# Reshaping a nanobody against a Microcoleus four-helix bundle

The starting design is a nanobody that lies across the helices of its target, a four-helix bundle protein from an unclassified Microcoleus. All structures and binding effects here are computed, not measured.

Target sequence: MSHREQYIWQRGIYLCQLCYELTKSFHPSELYGITSQIRCASVSIPANIAEGYGRVTRQEYIRYLRIALGSLRELDTHLVISEKVGFAAL

Starting nanobody: EVQLVESGGGVVQPGGSLRLSCAASGSTSRPSVAAWYRQAPGKQRELVALIFSSGSSHSADSVKGRFTISRVNAKDTVYLQMNSLRPEDTALYYCYMLYFDGDGIDDYWGQGTLVTVSS

The predicted pose of the binder on its target:
Amino acid sequence: MSHREQYIWQRGIYLCQLCYELTKSFHPSELYGITSQIRCASVSIPANIAEGYGRVTRQEYIRYLRIALGSLRELDTHLVISEKVGFAAL
Amino acid sequence: EVQLVESGGGVVQPGGSLRLSCAASGSTSRPSVAAWYRQAPGKQRELVALIFSSGSSHSADSVKGRFTISRVNAKDTVYLQMNSLRPEDTALYYCYMLYFDGDGIDDYWGQGTLVTVSS
């Protein structure tokens, strides 16, 4: 794994940490609902980045980066929903 | 290449307010995530607040209700409004931006702006 690949993967890990921090204040009743979905999407980001590093071609590598980006967009949507329905407020 | 410049730090009394600014230059797109981190002397850098490109935002539990991150769409500028400041908020505050697209991930840190809360 190159220095650039380690750096990119570490950025995915930081994003995951941010998402766990974000959901700490969510109502406990959402532990298996929106909180779980947010955390699952956030973990998928660095996981797909790492999977791409194992690919033989750059085109396959980019495919996995785009899957990770899709997970980021899913994550962002979940956060918008949680704000609009007031999950952080009791 | 993106460059982040923070401003707005200074010395303030407990209970006071400050507004930090982070201007991004050289960017061709909005960051996927922008955030503020802080580092107190002898401690590790910690997340303070973040905002997604959608405008969805969150503050860490330690500053929730007191600090608010925001962004102005017509400017590449991210703000941190800091109210009800306490001595434990004394730290070097760093702006962070993450750019994530289909071709790669890049992040950038500012040099930091010092906030001192003391009587």

Numbering runs sequentially along each chain, not by an antibody scheme. In the binder's CDR2 loop, F52 sits among target leucines and S54 hydrogen-bonds to target D76. In CDR3, F100 and I105 cover nonpolar patches, while D103 pairs with target R66. Binder L47 and L50 rest on target L18.

## F52->W and F100->L

This design enlarges F52, which touches target L15, L72, L75, D76 and L79, and shrinks F100, which covers target A68, L69 and L72. It would seem that the swaps leave predicted affinity lower.

The variant has no reliable placement, so its contacts cannot explain why. Tryptophan may crowd one patch, or leucine underfill the other. The start remains the working design.

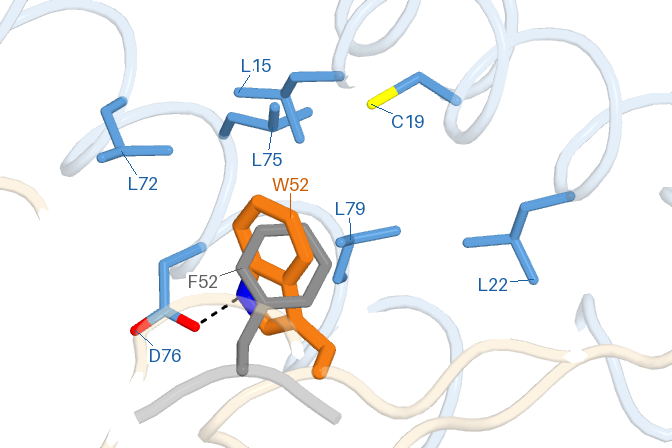
F52->W among target L15, L72, D76 and L79, with the old side chain gray, the new one orange and target residues blue. Here and below, any dashes link polar atoms that lie close in one sampled model; only those that persist from model to model count as bonds in the text.

## S53->H and D107->H

Histidine replaces both S53 in CDR2, which grazes target D76, and D107 in CDR3, which leans on target Y7. So, this variant versus the working design: the variant is predicted to bind more weakly.

Its position on the target is uncertain. A ring may not fit at 53, or the acid at 107 may be missed near target R11. Neither swap is kept.

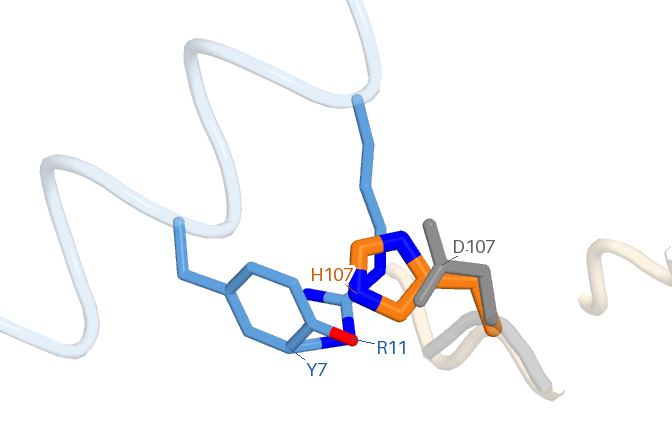
D107->H beside target Y7 and R11, overlaid on the earlier pose.

## D106->G and D107->A

Two CDR3 acids are removed: D106, in light contact with target R4, and D107, against target Y7. Should these swaps be adopted, the target is expected to be held more weakly.

No dependable contacts emerge. Losing negative charge near target arginines could be costly, and glycine may also loosen the loop. Both aspartates stay.

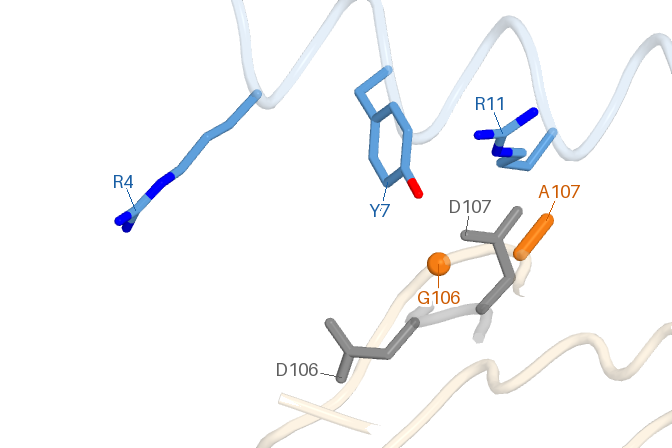
D106->G and D107->A near target R4, Y7 and R11.

## L98->W and D103->S

In CDR3, L98, which has no lasting contact with the target, becomes tryptophan, and D103, salt-bridged to target R66, becomes serine. When binding is computed for this variant, the result is a gain over the working design.

W98 reaches target I8 and I49, while S103 only brushes target R58 and I62. Newly buried nonpolar surface plausibly outweighs the lost salt bridge, though neither swap is tested alone. Both enter the working design.

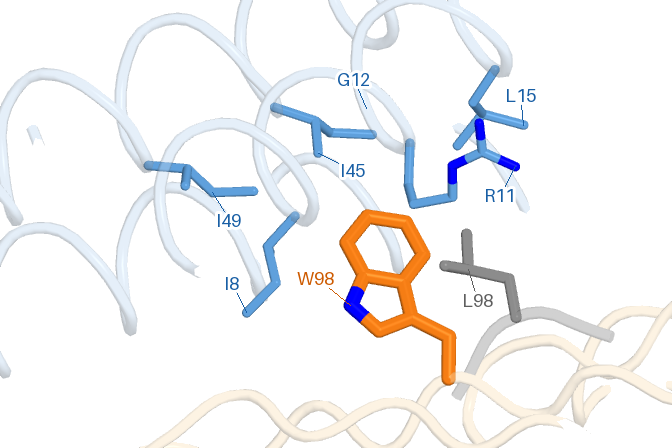
L98->W among target I8, R11, L15 and I49.

## S32->D and G102->D

Aspartate replaces S32 in CDR1, which skims target L69 and L72, and G102 in CDR3, which skims target I62, R66 and L69. It would seem that the pair leaves modelled affinity about where it was.

D32 meets target L72 and forms a salt bridge with target R73, and D102 forms another with target R66. Such bridges may only just repay the cost of stripping water from their charges. The working design is unchanged.

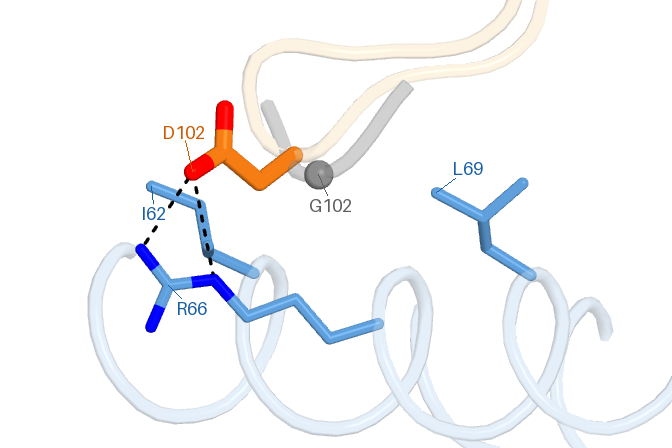
G102->D beside target I62, R66 and L69.

## F52->I and S56->H

Both swaps fall in CDR2, where F52 now rests on target L72, D76 and L79, and S56 lightly touches target D76, L79, V80 and L90. Set against the working design, the variant is predicted to bind far more weakly.

Without a trustworthy pose, the cause is open. Isoleucine branches next to the backbone and may fit poorly where a flat ring lay, or histidine may crowd position 56. Both are dropped.

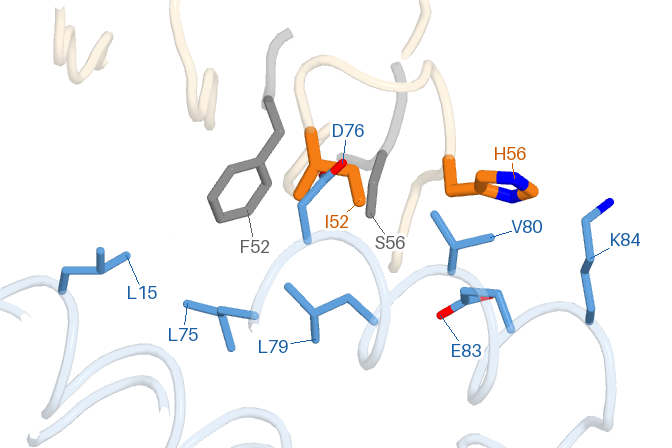
F52->I and S56->H near target L15, D76, L79, V80 and E83.

## S32->P and F52->N

Proline replaces S32, at the fringe of target L69 and L72, and asparagine replaces F52, against target L72, D76 and L79. Should the pair be adopted, the predicted hold on the target will be much weaker.

No clear binding mode appears. A polar amide is probably a poor partner for leucines, and proline could distort CDR1. Neither goes forward.

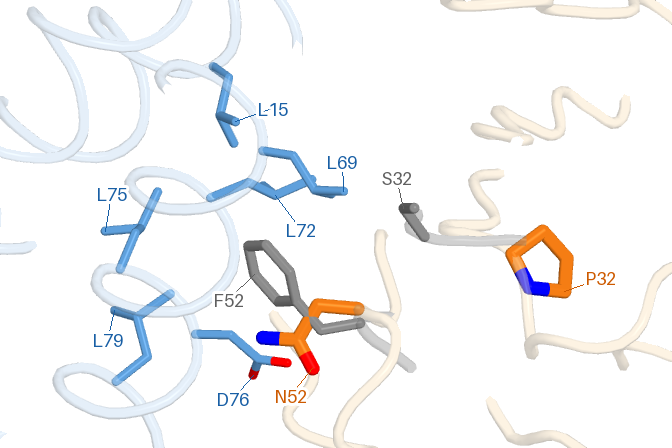
S32->P and F52->N near target L69, L72, D76 and L79, overlaid on the earlier pose.

## S103->Q and I105->E

In CDR3, S103, loosely touching target R58 and I62, becomes glutamine. I105, nestled against target I8, I49 and L65, becomes glutamate. Computed binding shows a large loss relative to the working design.

The new contacts are unresolved, but pushing a charge into a nonpolar patch is a likely penalty. Glutamine's share is unknown, and both swaps are discarded.

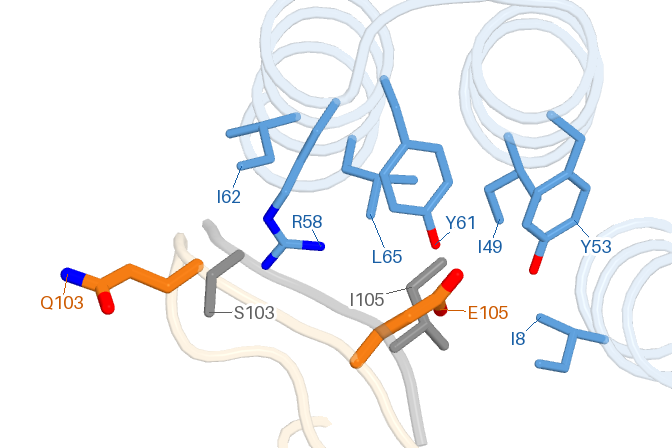
S103->Q and I105->E near target I8, I49, R58, I62 and L65, overlaid on the earlier pose.

## S54->D and I105->L

S54, hydrogen-bonded to target D76, becomes an acid, while I105, on target I8, I49 and L65, becomes its isomer leucine. It would seem that these swaps leave predicted affinity far lower.

The variant cannot be placed with confidence. D54 would probably repel target D76, although leucine's different branching may matter too. S54 and I105 remain.

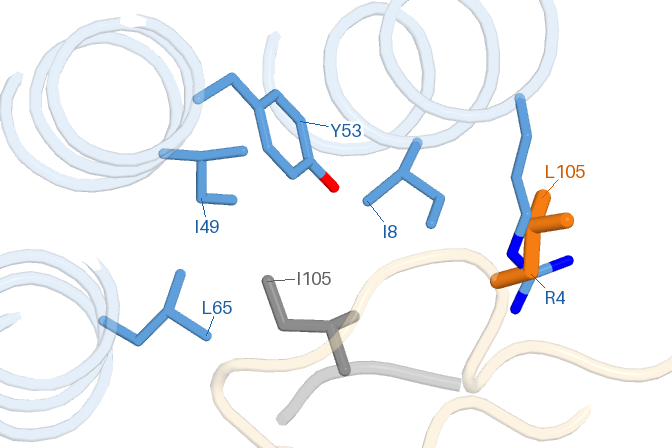
I105->L near target I8, I49 and L65, overlaid on the earlier pose.

## F100->Y and G102->Q

F100, surrounded by target I49, L65, A68, L69 and L72, gains a hydroxyl. G102, just reaching target I62, R66 and L69, gains an amide side chain. So, variant versus working design: the variant is expected to bind much more weakly.

There is no firm pose to interpret. Tyrosine's hydroxyl may lack a partner in these oily surroundings, but glutamine could also contribute. Neither is retained.

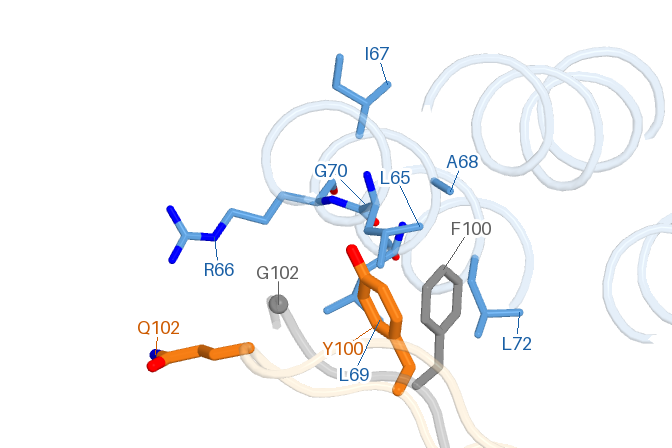
F100->Y and G102->Q near target L65, R66, L69 and L72, overlaid on the earlier pose.

## F100->W and D101->M

F100, in that same nonpolar patch, grows to tryptophan, and its neighbor D101, which grazes target L69, becomes methionine. Should both be adopted, the target is predicted to be held far more weakly.

The geometry is again uncertain. Leucine, tyrosine and tryptophan at 100 all accompany losses, suggesting a site shaped for phenylalanine, though each comes with a second swap. The working design stands.

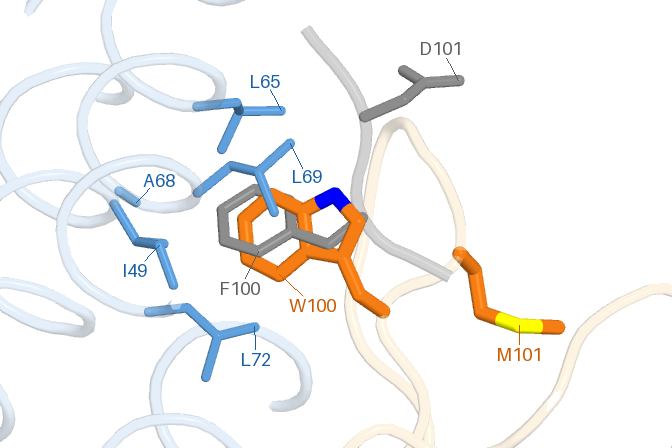
F100->W and D101->M beside target I49, L65, A68, L69 and L72.

## S54->N and I105->F

Asparagine replaces S54, the hydrogen-bond partner of target D76, and phenylalanine replaces I105, against target I8, I49 and L65. Modelling this variant's binding gives a large loss relative to the working design.

No settled complex shows why. Both side chains grow, and either may exceed the room available. Both are set aside.

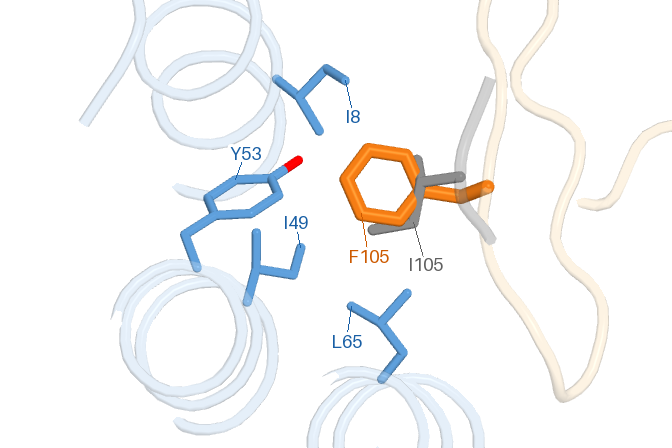
I105->F near target I8, I49, Y53 and L65, overlaid on the earlier pose.

## L50->F and Y96->R

L50 in CDR2, resting on target L18, becomes phenylalanine. Y96 in CDR3, lying against target R11, becomes arginine. It would seem that the pair leaves computed affinity much lower.

The contacts are too uncertain to read. R96 could repel target R11, and F50 could crowd target L18. The working design keeps L50 and Y96.

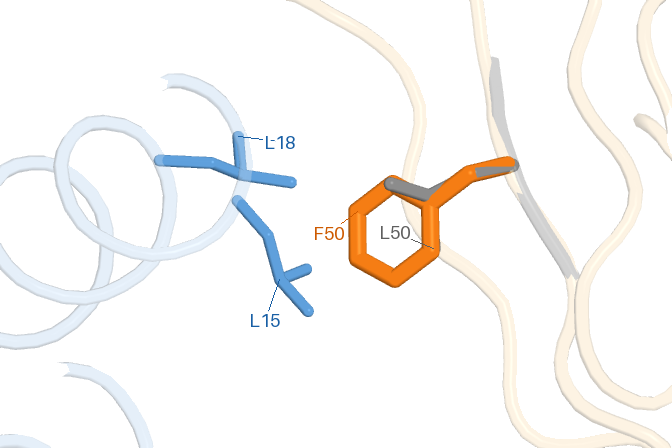
L50->F beside target L15 and L18, overlaid on the earlier pose.

## F52->M and G102->H

Methionine replaces F52, on target L72, D76 and L79, and histidine replaces G102, which scarcely meets target I62, R66 and L69. So, this variant versus the working design: the variant is predicted to bind far more tightly.

M52 lies against target D76 and L79, H102 settles on target R66 and L69, and the nanobody shifts. Binder S53 gains a hydrogen bond to target D76, while binder S56 bonds to the backbone of target L79 and touches target V80. In exchange, binder Y96, W98 and I105 lose contact with target R11, I49 and L65, respectively.

Flexible, unbranched methionine may let CDR2 seat its serines while histidine adds packing, but their effects cannot be separated. Both join the working design.

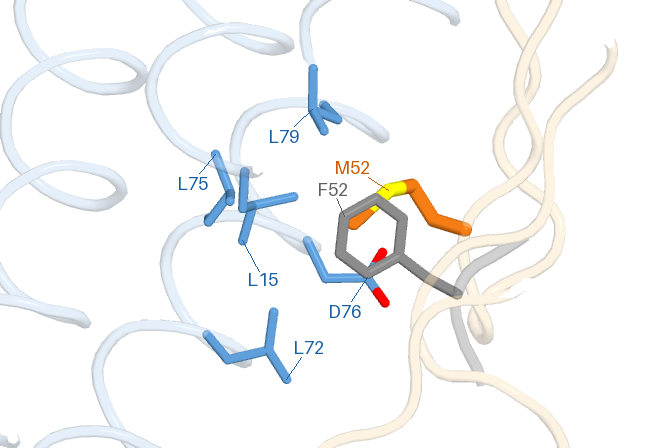
F52->M among target L15, L72, L75, D76 and L79.

## S53->T and I105->F

S53, now bonded to target D76, gains a methyl group, and I105, now against target I8 and R11, becomes phenylalanine. Should these swaps be adopted, the modelled grip on the target will be far weaker.

No reliable pose results. This second large loss involving F105 suggests that a ring fits badly there, though threonine might also disturb CDR2. Neither is carried forward.

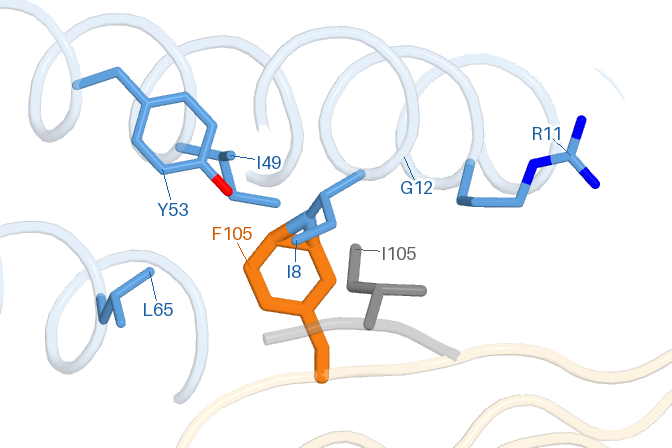
I105->F among target I8, R11, I49 and L65.

## M52->F and D106->S

M52, on target D76 and L79, reverts to phenylalanine, and D106, now salt-bridged to target R4, becomes serine. When binding is computed, the result is a large loss relative to the working design.

F52 touches target L15, L75, D76 and L79, while S106 only brushes target R4. The pose shifts: binder S56 and H58 lose their hydrogen bonds to the backbone of target L79, and S56 leaves target V80. The ring may gain local packing at its neighbors' expense, but the lost salt bridge could matter as much. Both swaps are rejected.

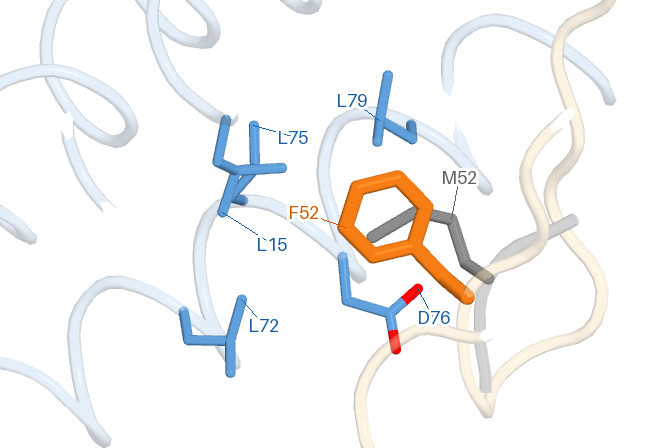
M52->F among target L15, L72, L75, D76 and L79.

## The resulting nanobody

The best design carries F52->M, L98->W, G102->H and D103->S. It is predicted to bind far better than the start, with moderate confidence in the modelled interface.

Final sequence: EVQLVESGGGVVQPGGSLRLSCAASGSTSRPSVAAWYRQAPGKQRELVALIMSSGSSHSADSVKGRFTISRVNAKDTVYLQMNSLRPEDTALYYCYMWYFDHSGIDDYWGQGTLVTVSS

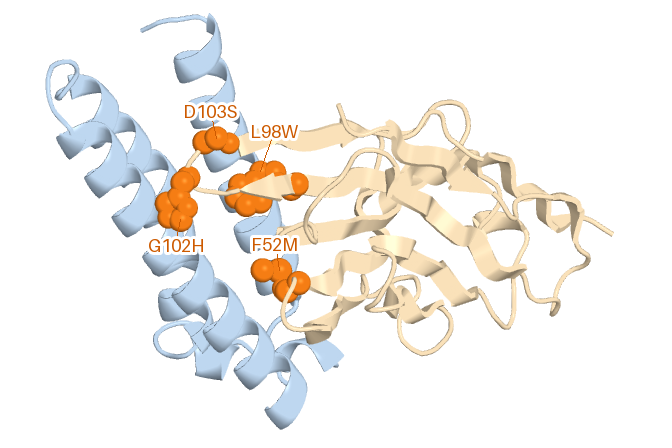
The whole final complex, with the target pale blue, the binder pale orange and side chains that differ from the start as orange spheres.

## What this target wants

The predictions favor a closely fitted nonpolar core in CDR3: phenylalanine at 100 on target I49, A68, L69 and L72, isoleucine at 105 by target I8, and tryptophan at 98, which ends up against target R11, L15 and L72. Around it, they favor histidine at 102 on target R66 and L69, and acids at 106 and 107 to pair with target R4 and R11.

In CDR2, they favor flexible methionine at 52 and small hydrogen-bonding neighbors. Binder S53 and S54 engage target D76, S56 and S57 engage target E83, and S56 and H58 reach the backbone of target L79.

They disfavor charge or an aromatic ring at 105, resizing F100, and like charges facing target D76 or R11, while extra salt bridges from 32 and 102 bring no clear predicted benefit. Because every swap comes paired with another, each of these preferences remains an inference.